RelE is an mRNA interferase, a bacterial toxin that halts translation by cleaving messenger RNA. The site considered here spans the edge of a β-strand near its N-terminus and the neighbouring helices, which present both nonpolar and charged side chains.

Target sequence: MKYSIEFSRRAARQIDELEATLRIRVIKKIEALSDNPRPLGVQKLVGSENDYRIRIGDYRVVYEIRDSVLVVIVIKVTHRRQVYG

The binder is a nanobody, with this starting sequence: DVQLVESGGGLVQPGGSLRLSCAASGFTFSDYLMGWFRQAPGKEREFIGAINKSGDITYYAVSEKGRFTISRDNSKNTLYLQMNSLRPEDTAVYYCAAGRDGPRPLSVSGYDYWGQGTLVTVSS

Here is the predicted structure of the unmutated complex.
Amino acid sequence: MKYSIEFSRRAARQIDELEATLRIRVIKKIEALSDNPRPLGVQKLVGSENDYRIRIGDYRVVYEIRDSVLVVIVIKVTHRRQVYG
Amino acid sequence: DVQLVESGGGLVQPGGSLRLSCAASGFTFSDYLMGWFRQAPGKEREFIGAINKSGDITYYAVSEKGRFTISRDNSKNTLYLQMNSLRPEDTAVYYCAAGRDGPRPLSVSGYDYWGQGTLVTVSS
């Protein structure tokens, strides 16, 4: 266990709004980033210095890794369709 | 008979440090997600951070992580908040809270039990 996890106000609100079952799955996936912030299949976002995306069903979790201070910052949690609408 | 009792608050100069403690009784402390919140006058209760039951995962609001550190000692049934580089805007009543399953670790609604709070005043 190595990275602490920070949440933006936007991400915290978005997680709180999820259905209970999905929220639990999302939180567990985010918690795993504490041990490995770059899991297999993670996608680094083009044009960013250190932003990454993981998928959980139809949802995307966008986060930043700050290796020098061992922090993962969860930026947003959005449905795939909300990205385009 | 659940009790959460915060201590360690007080008056401190800007740039100073305080360590808050939260003593827990009346439940199996090691089964609970624990959190810290604060409430400044006229504002809503605000999430500071949380720590899972084993203590190996910590969560923070973005604005607080660099200055605040959460820890717990399950053998002493105690939750801690180390606050460094305090600023006047940190003035608030600080509350500890406990949630059994923790499905909402980031919000007030995710916590079942609350302490009475300890006042932290950062004055210049």

Residues are numbered sequentially along each chain, not by an antibody convention. All structures and binding outcomes described here are computed predictions rather than measurements.

In the starting complex, binder Thr58, Tyr60 and Val62 form backbone hydrogen bonds with the target strand at Ile5 and Phe7. Binder Tyr59 rests against target Phe7 and hydrogen bonds to Glu31. From the binder's CDR3 loop, Arg104 reaches target Asp16 and Arg23, Pro105 meets target Ile27, and Leu106 lies against target Phe7 and Ala12. Each new design is made from the best so far, called the incumbent, and is compared with it.

The first design mutates glycine 99 to asparagine in CDR3, and predicted binding is essentially unchanged. Neither residue keeps up a contact with RelE, so the added amide appears to have nothing to act on. The starting design remains the incumbent.

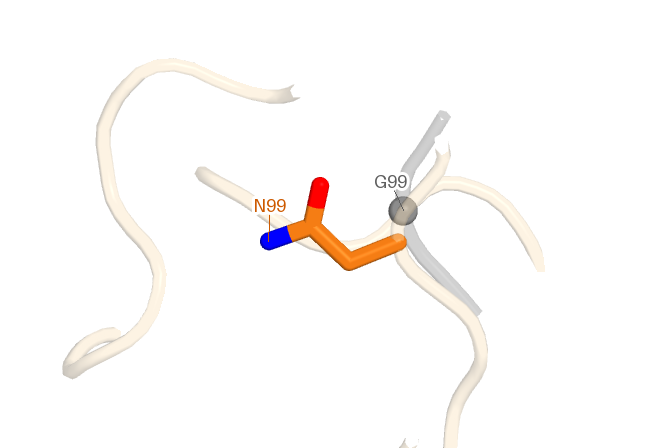
Glycine 99 to asparagine, with the old side chain in gray and the new in orange; target residues, blue in close-ups, are too distant to be drawn here. In every panel, a dashed line is a polar contact in that particular model; the text counts only contacts that most of the models share.

Mutating arginine 104 to glycine, also in CDR3, gives neither a predicted gain nor a loss. Arginine forms a salt bridge with target Asp16, hydrogen bonds to its backbone and lies against target Arg23, whereas glycine only grazes target Ile27. Elsewhere, binder Pro103 loses its backbone hydrogen bond to Arg23, and binder Ile57 meets target Ser34. Relief of repulsion between the arginines may offset the lost bonds in this setting. The mutation is not kept.

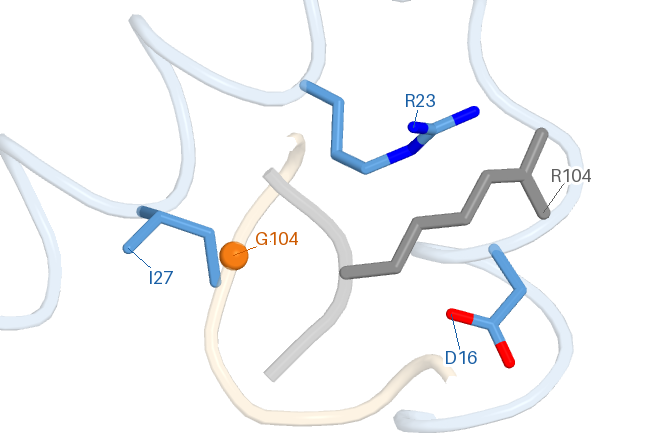
Arginine 104 to glycine, with target Asp16, Arg23 and Ile27.

Changing proline 105 to phenylalanine brings a large predicted gain. Proline at this CDR3 position touches target Ile27, while the phenyl ring lies against both Ile27 and Phe7. Binder Ile57 again picks up target Ser34, and binder Pro103 gives up its hydrogen bond to target Arg23. A reasonable inference is that a larger nonpolar side chain covers this hydrophobic patch more fully, although freeing the backbone from proline's ring may also help. This design becomes the incumbent.

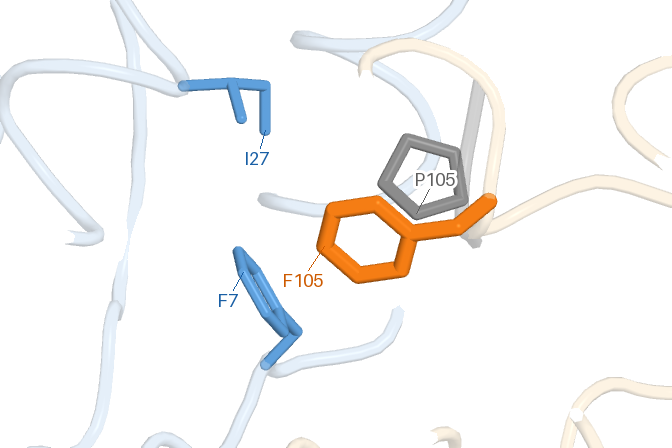
Proline 105 to phenylalanine, with target Phe7 and Ile27.

The next design takes phenylalanine 105 to tyrosine, and the result is a large predicted loss. Both rings contact target Phe7 and Ile27, so the partners alone do not explain it. Tyrosine differs only by a hydroxyl, which may be costly to strip of water or hard to fit in these nonpolar surroundings. Phe105 stays.

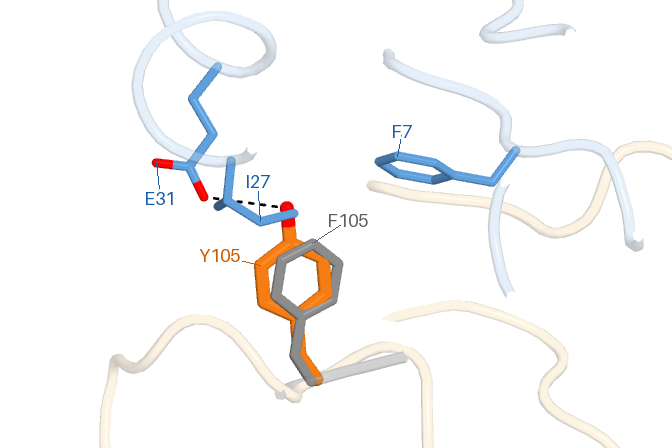
Phenylalanine 105 to tyrosine, with target Phe7, Ile27 and Glu31.

With arginine 104 mutated to lysine, predicted binding holds level. Lysine still lies against the like-charged target Arg23 but lacks the salt bridge to target Asp16. That particular bridge therefore seems dispensable when a long, positive side chain remains. The incumbent keeps its arginine.

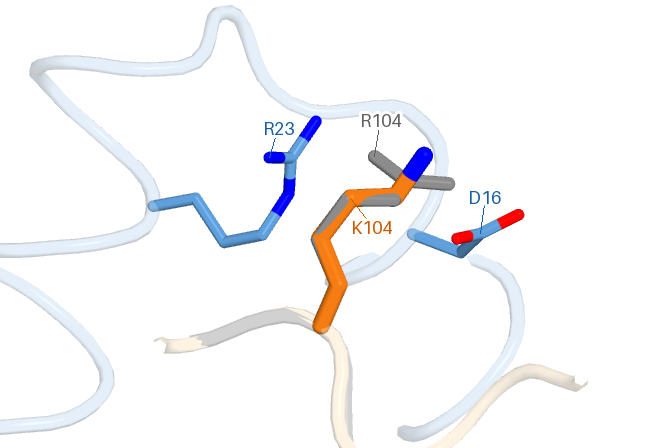
Arginine 104 to lysine, with target Asp16 and Arg23.

In CDR2, mutating aspartate 56 to serine makes no appreciable difference to the prediction. Aspartate sits against target Lys2 and forms a salt bridge with it, while serine only brushes target Lys2 and Ser34. The hydrogen bond from binder Ser107 to target Asp16 also disappears. These interactions may be worth little on balance, as is common where water competes for polar groups. Asp56 is retained.

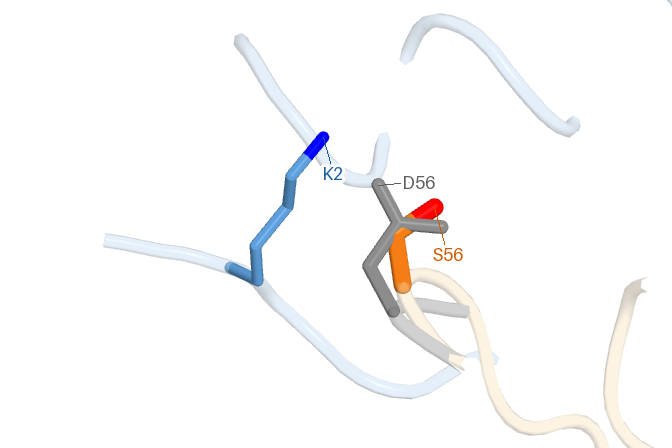
Aspartate 56 to serine, with target Lys2.

Threonine 58 to tyrosine, further along CDR2, produces a predicted loss. Either residue hydrogen bonds to target Ile5, backbone to backbone, and the aromatic ring finds no additional partner. The contacts leave this loss unexplained, and the design is set aside.

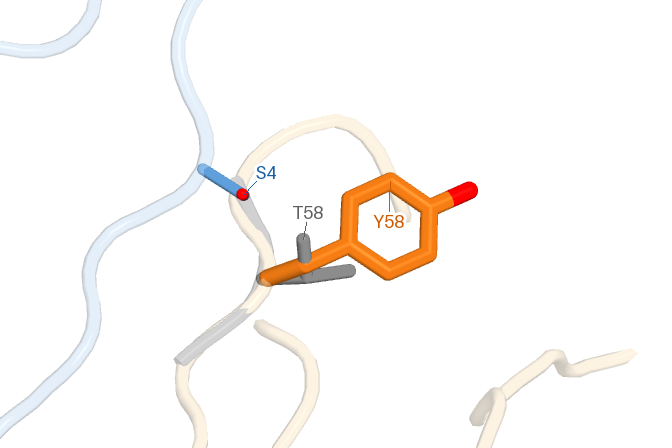
Threonine 58 to tyrosine, with target Ser4.

When arginine 104 is mutated to phenylalanine, a predicted loss follows. The ring rests on target Ala20 and Arg23 and removes the pairing of like charges, but it cannot form a salt bridge with target Asp16. The new packing apparently does not make up for a flexible, charged side chain on this polar part of the surface. The incumbent stands.

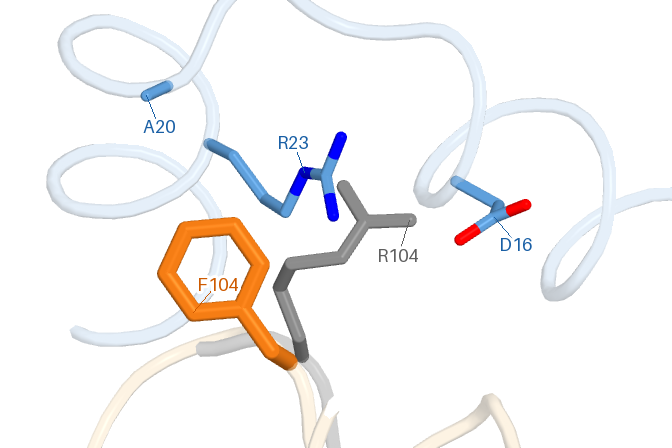
Arginine 104 to phenylalanine, with target Asp16, Ala20 and Arg23.

Mutating aspartate 56 to tyrosine leads to a predicted loss. Tyrosine lies against target Lys2 and Asp35, with a backbone hydrogen bond to the former and a hydrogen bond to the latter, and binder Ile57 gains contact with target Glu31. The salt bridge to Lys2 is gone, but serine gives that up without penalty, so the cost more plausibly comes from accommodating the bulky ring. Added contacts need not mean a better design, and this one is dropped.

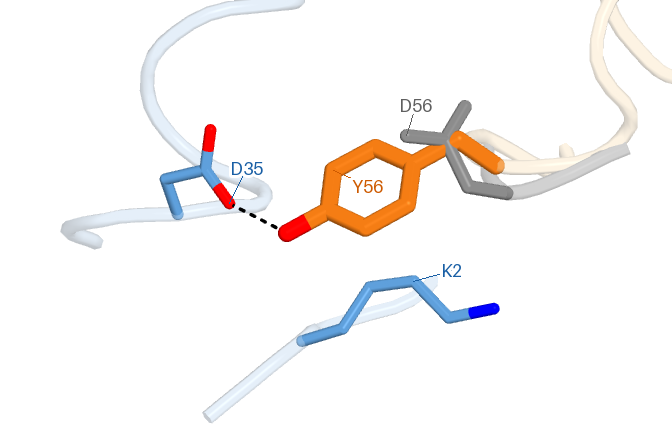
Aspartate 56 to tyrosine, with target Lys2 and Asp35.

A design changing threonine 58 to leucine shows a large predicted loss. The backbone hydrogen bond with target Ile5 persists, so no broken contact accounts for it. Evidently the side chain can matter even where a residue meets the target through its main chain. Leucine is not adopted.

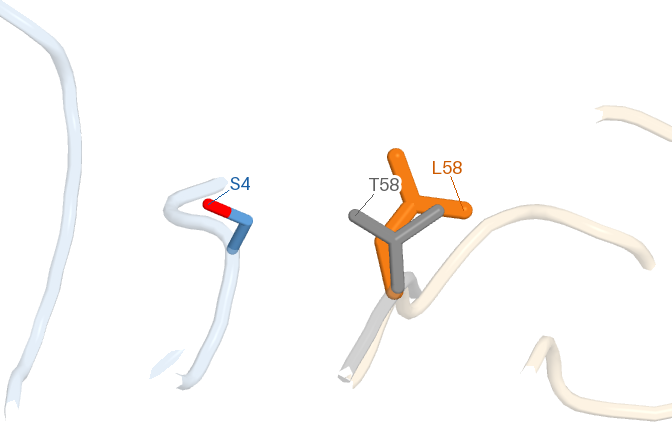
Threonine 58 to leucine, with target Ser4.

At the adjacent CDR2 position, tyrosine 59 to isoleucine causes a large predicted loss. In the incumbent, tyrosine lies across target Ile5, Phe7 and Glu31 and hydrogen bonds to the glutamate. With isoleucine, the nanobody cannot be placed reliably on RelE, so no new contacts can be described. The shorter, branched side chain probably fails to replace the broad ring, though this mutation removes ring and hydroxyl together and cannot separate their roles. Tyr59 stays.

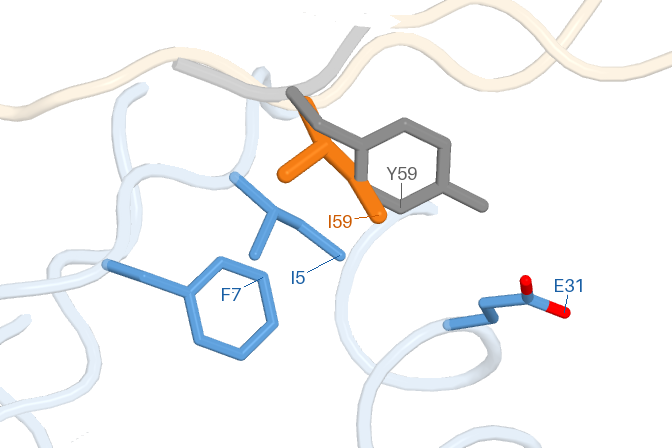
Tyrosine 59 to isoleucine, with target Ile5, Phe7 and Glu31.

For threonine 58 to aspartate, the predicted loss is large. The nanobody shifts on the target, and residue 58 loses its backbone bond to target Ile5 without finding another lasting partner. Binder Ser107 also loses its hydrogen bond to target Asp16. Aspartate is generally a poor strand former, which might contribute to the disrupted pairing, but that would not account for the tyrosine and leucine results. The incumbent is unchanged.

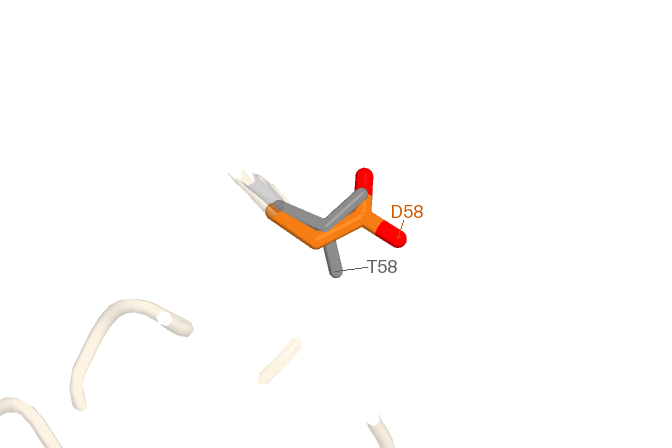
Threonine 58 to aspartate, with the old binder superimposed on the new pose and no target residue near enough to draw.

Arginine 104 to glycine is now tried in the incumbent carrying Phe105, and it gives a predicted loss. The salt bridge to target Asp16 and the packing against target Arg23 vanish, and glycine makes no persistent contact in their place. The same mutation is neutral beside Pro105, so its effect depends on its neighbour. Perhaps proline restrains the loop enough to tolerate a flexible glycine, while phenylalanine does not. Arg104 is retained.

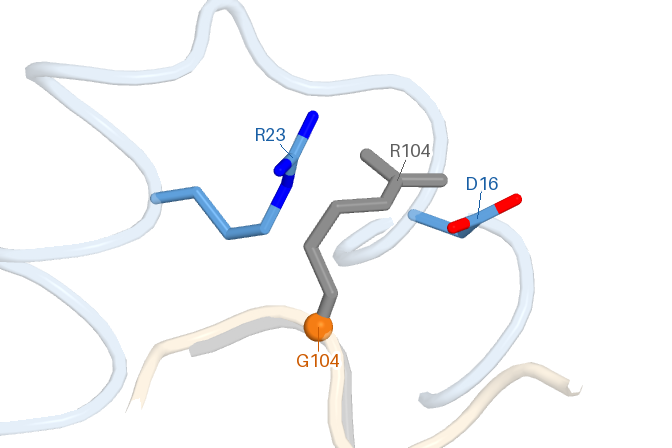
Arginine 104 to glycine, with target Asp16 and Arg23.

Mutating threonine 58 to valine leaves the prediction about where it was. The backbone bond with target Ile5 is preserved, while binder Ile57 gains packing against target Glu31 and binder Tyr59 loses it. Valine has nearly the shape of threonine, with a methyl in place of the hydroxyl, which suggests that the hydroxyl is not needed. The design does not displace the incumbent.

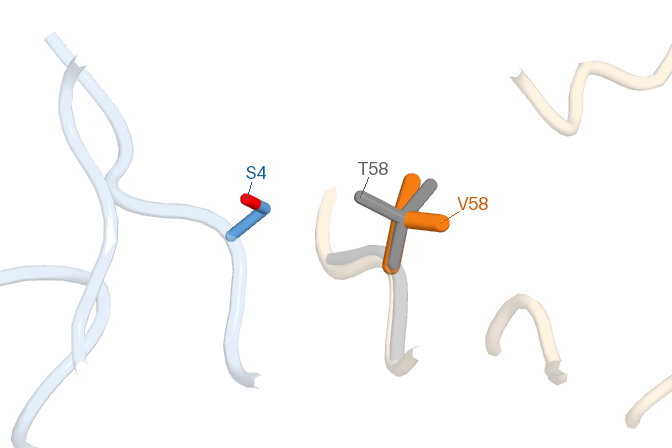
Threonine 58 to valine, with target Ser4.

In CDR3, leucine 106 to phenylalanine results in a large predicted loss. Both side chains contact target Phe7, Ala12 and Ile15, and binder Ile57 gains contact with target Glu31. Since residue 106 remains nonpolar and keeps its partners, shape is the likely cause: a space that suits branched leucine may fit a larger, flat ring poorly. Leu106 stays.

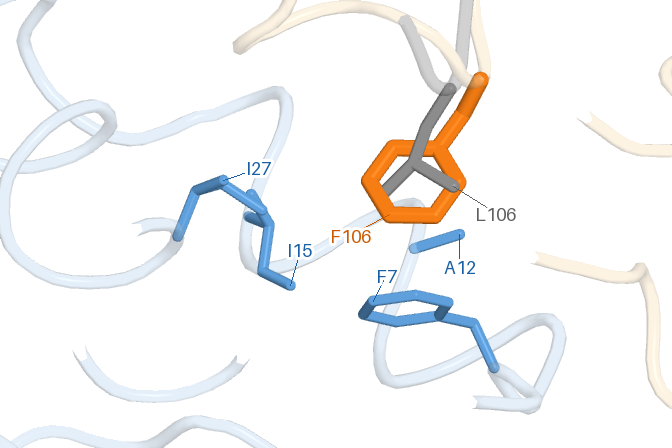
Leucine 106 to phenylalanine, with target Phe7, Ala12, Ile15 and Ile27.

The mutation of phenylalanine 105 to leucine is predicted to be neutral. Leucine keeps the contact with target Ile27 but not that with target Phe7. Proline also touches only Ile27, so reaching Phe7 cannot by itself explain the advantage of phenylalanine over proline. Nonpolar bulk or a less constrained backbone fits the evidence better. The incumbent keeps Phe105.

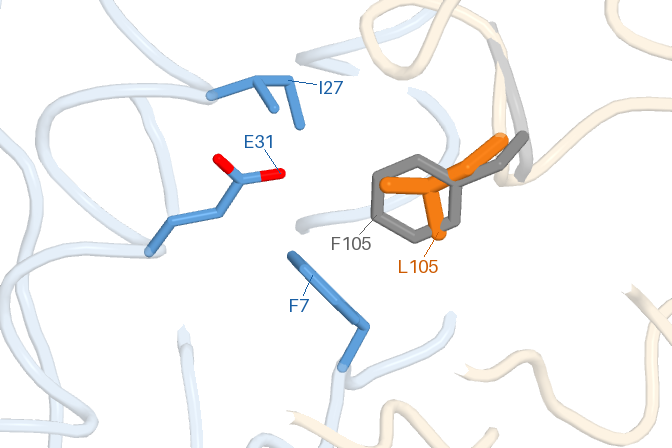
Phenylalanine 105 to leucine, with target Phe7, Ile27 and Glu31.

Changing threonine 58 to arginine yields a predicted gain. Arginine makes the same backbone hydrogen bond with target Ile5 and adds no steady contact of its own. Nearby, binder Ile57 comes against target Glu31, while binder Tyr59 loses both its packing and its hydrogen bond with that residue. Valine causes a similar rearrangement without a gain, so the contacts offer no clear explanation. This design, carrying both Arg58 and Phe105, becomes the incumbent.

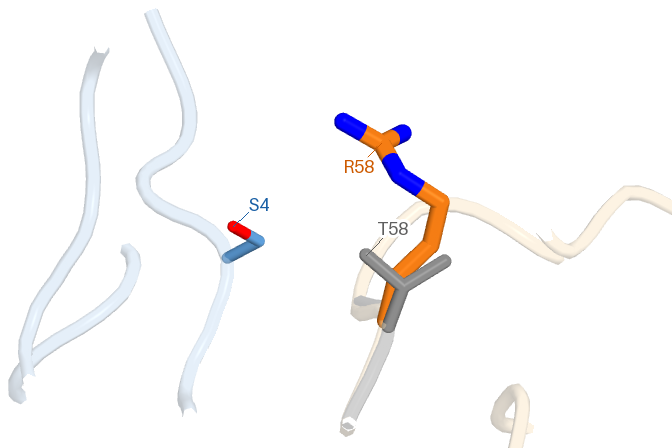
Threonine 58 to arginine, with target Ser4.

From this incumbent, mutating phenylalanine 105 to methionine has little predicted effect. Methionine touches target Phe7 but not Ile27, and binder Pro103 also loses contact with Ile27. As with leucine, a sizeable nonpolar side chain seems able to stand in for the aromatic ring. The mutation is not carried forward.

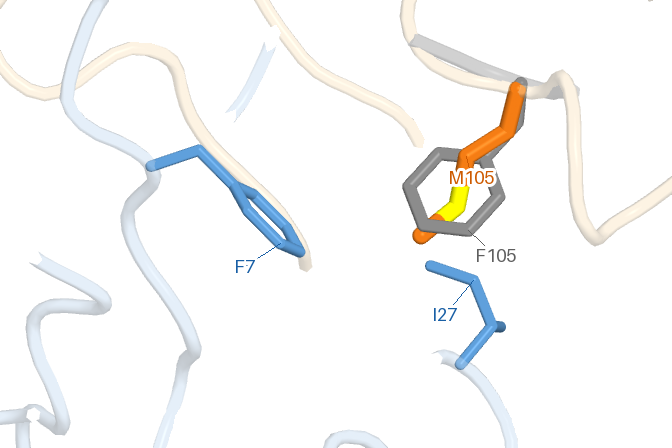
Phenylalanine 105 to methionine, with target Phe7 and Ile27.

The best design overall combines proline 105 to phenylalanine with threonine 58 to arginine. It shows a large predicted gain over the starting nanobody, and its interface is modelled with confidence.

Final sequence: DVQLVESGGGLVQPGGSLRLSCAASGFTFSDYLMGWFRQAPGKEREFIGAINKSGDIRYYAVSEKGRFTISRDNSKNTLYLQMNSLRPEDTAVYYCAAGRDGPRFLSVSGYDYWGQGTLVTVSS

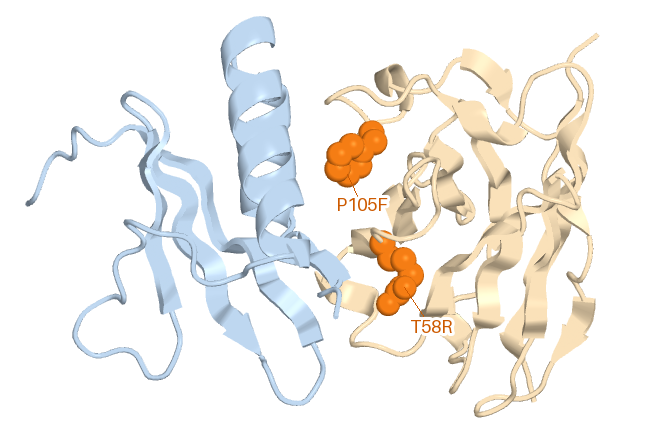
The final complex, with RelE in pale blue, the nanobody in pale orange and the mutated side chains, Arg58 and Phe105, as orange spheres.

Taken together, the predictions favor a binder that pairs with the edge of RelE's strand and covers the hydrophobic surface beside it. Binder residues 58, 60 and 62 supply the backbone hydrogen bonds to target Ile5 and Phe7. Within that stretch, position 58 does best with arginine and accepts threonine or valine, while tyrosine and especially leucine and aspartate are to be avoided. Position 59 favors tyrosine over isoleucine, probably for its ring, since the best design does without its hydrogen bond to target Glu31.

In CDR3, the predictions favor a sizeable nonpolar side chain at position 105, facing target Phe7 and Ile27. Phenylalanine, leucine and methionine all serve, whereas proline and tyrosine fare much worse. Position 106 favors leucine against target Phe7, Ala12 and Ile15, and enlarging it to phenylalanine is costly.

Around this core, binder Glu46, Asp56 and Arg104 form modelled salt bridges with target Arg9, Lys2 and Asp16, respectively. The first is untested, and the others can each be given up without a predicted loss if the replacement is suitable. Position 56 favors a small polar residue such as aspartate or serine, and position 104 a long, positive one such as arginine or lysine. The predictions argue against tyrosine at 56, and against phenylalanine or glycine at 104 once Phe105 is in place.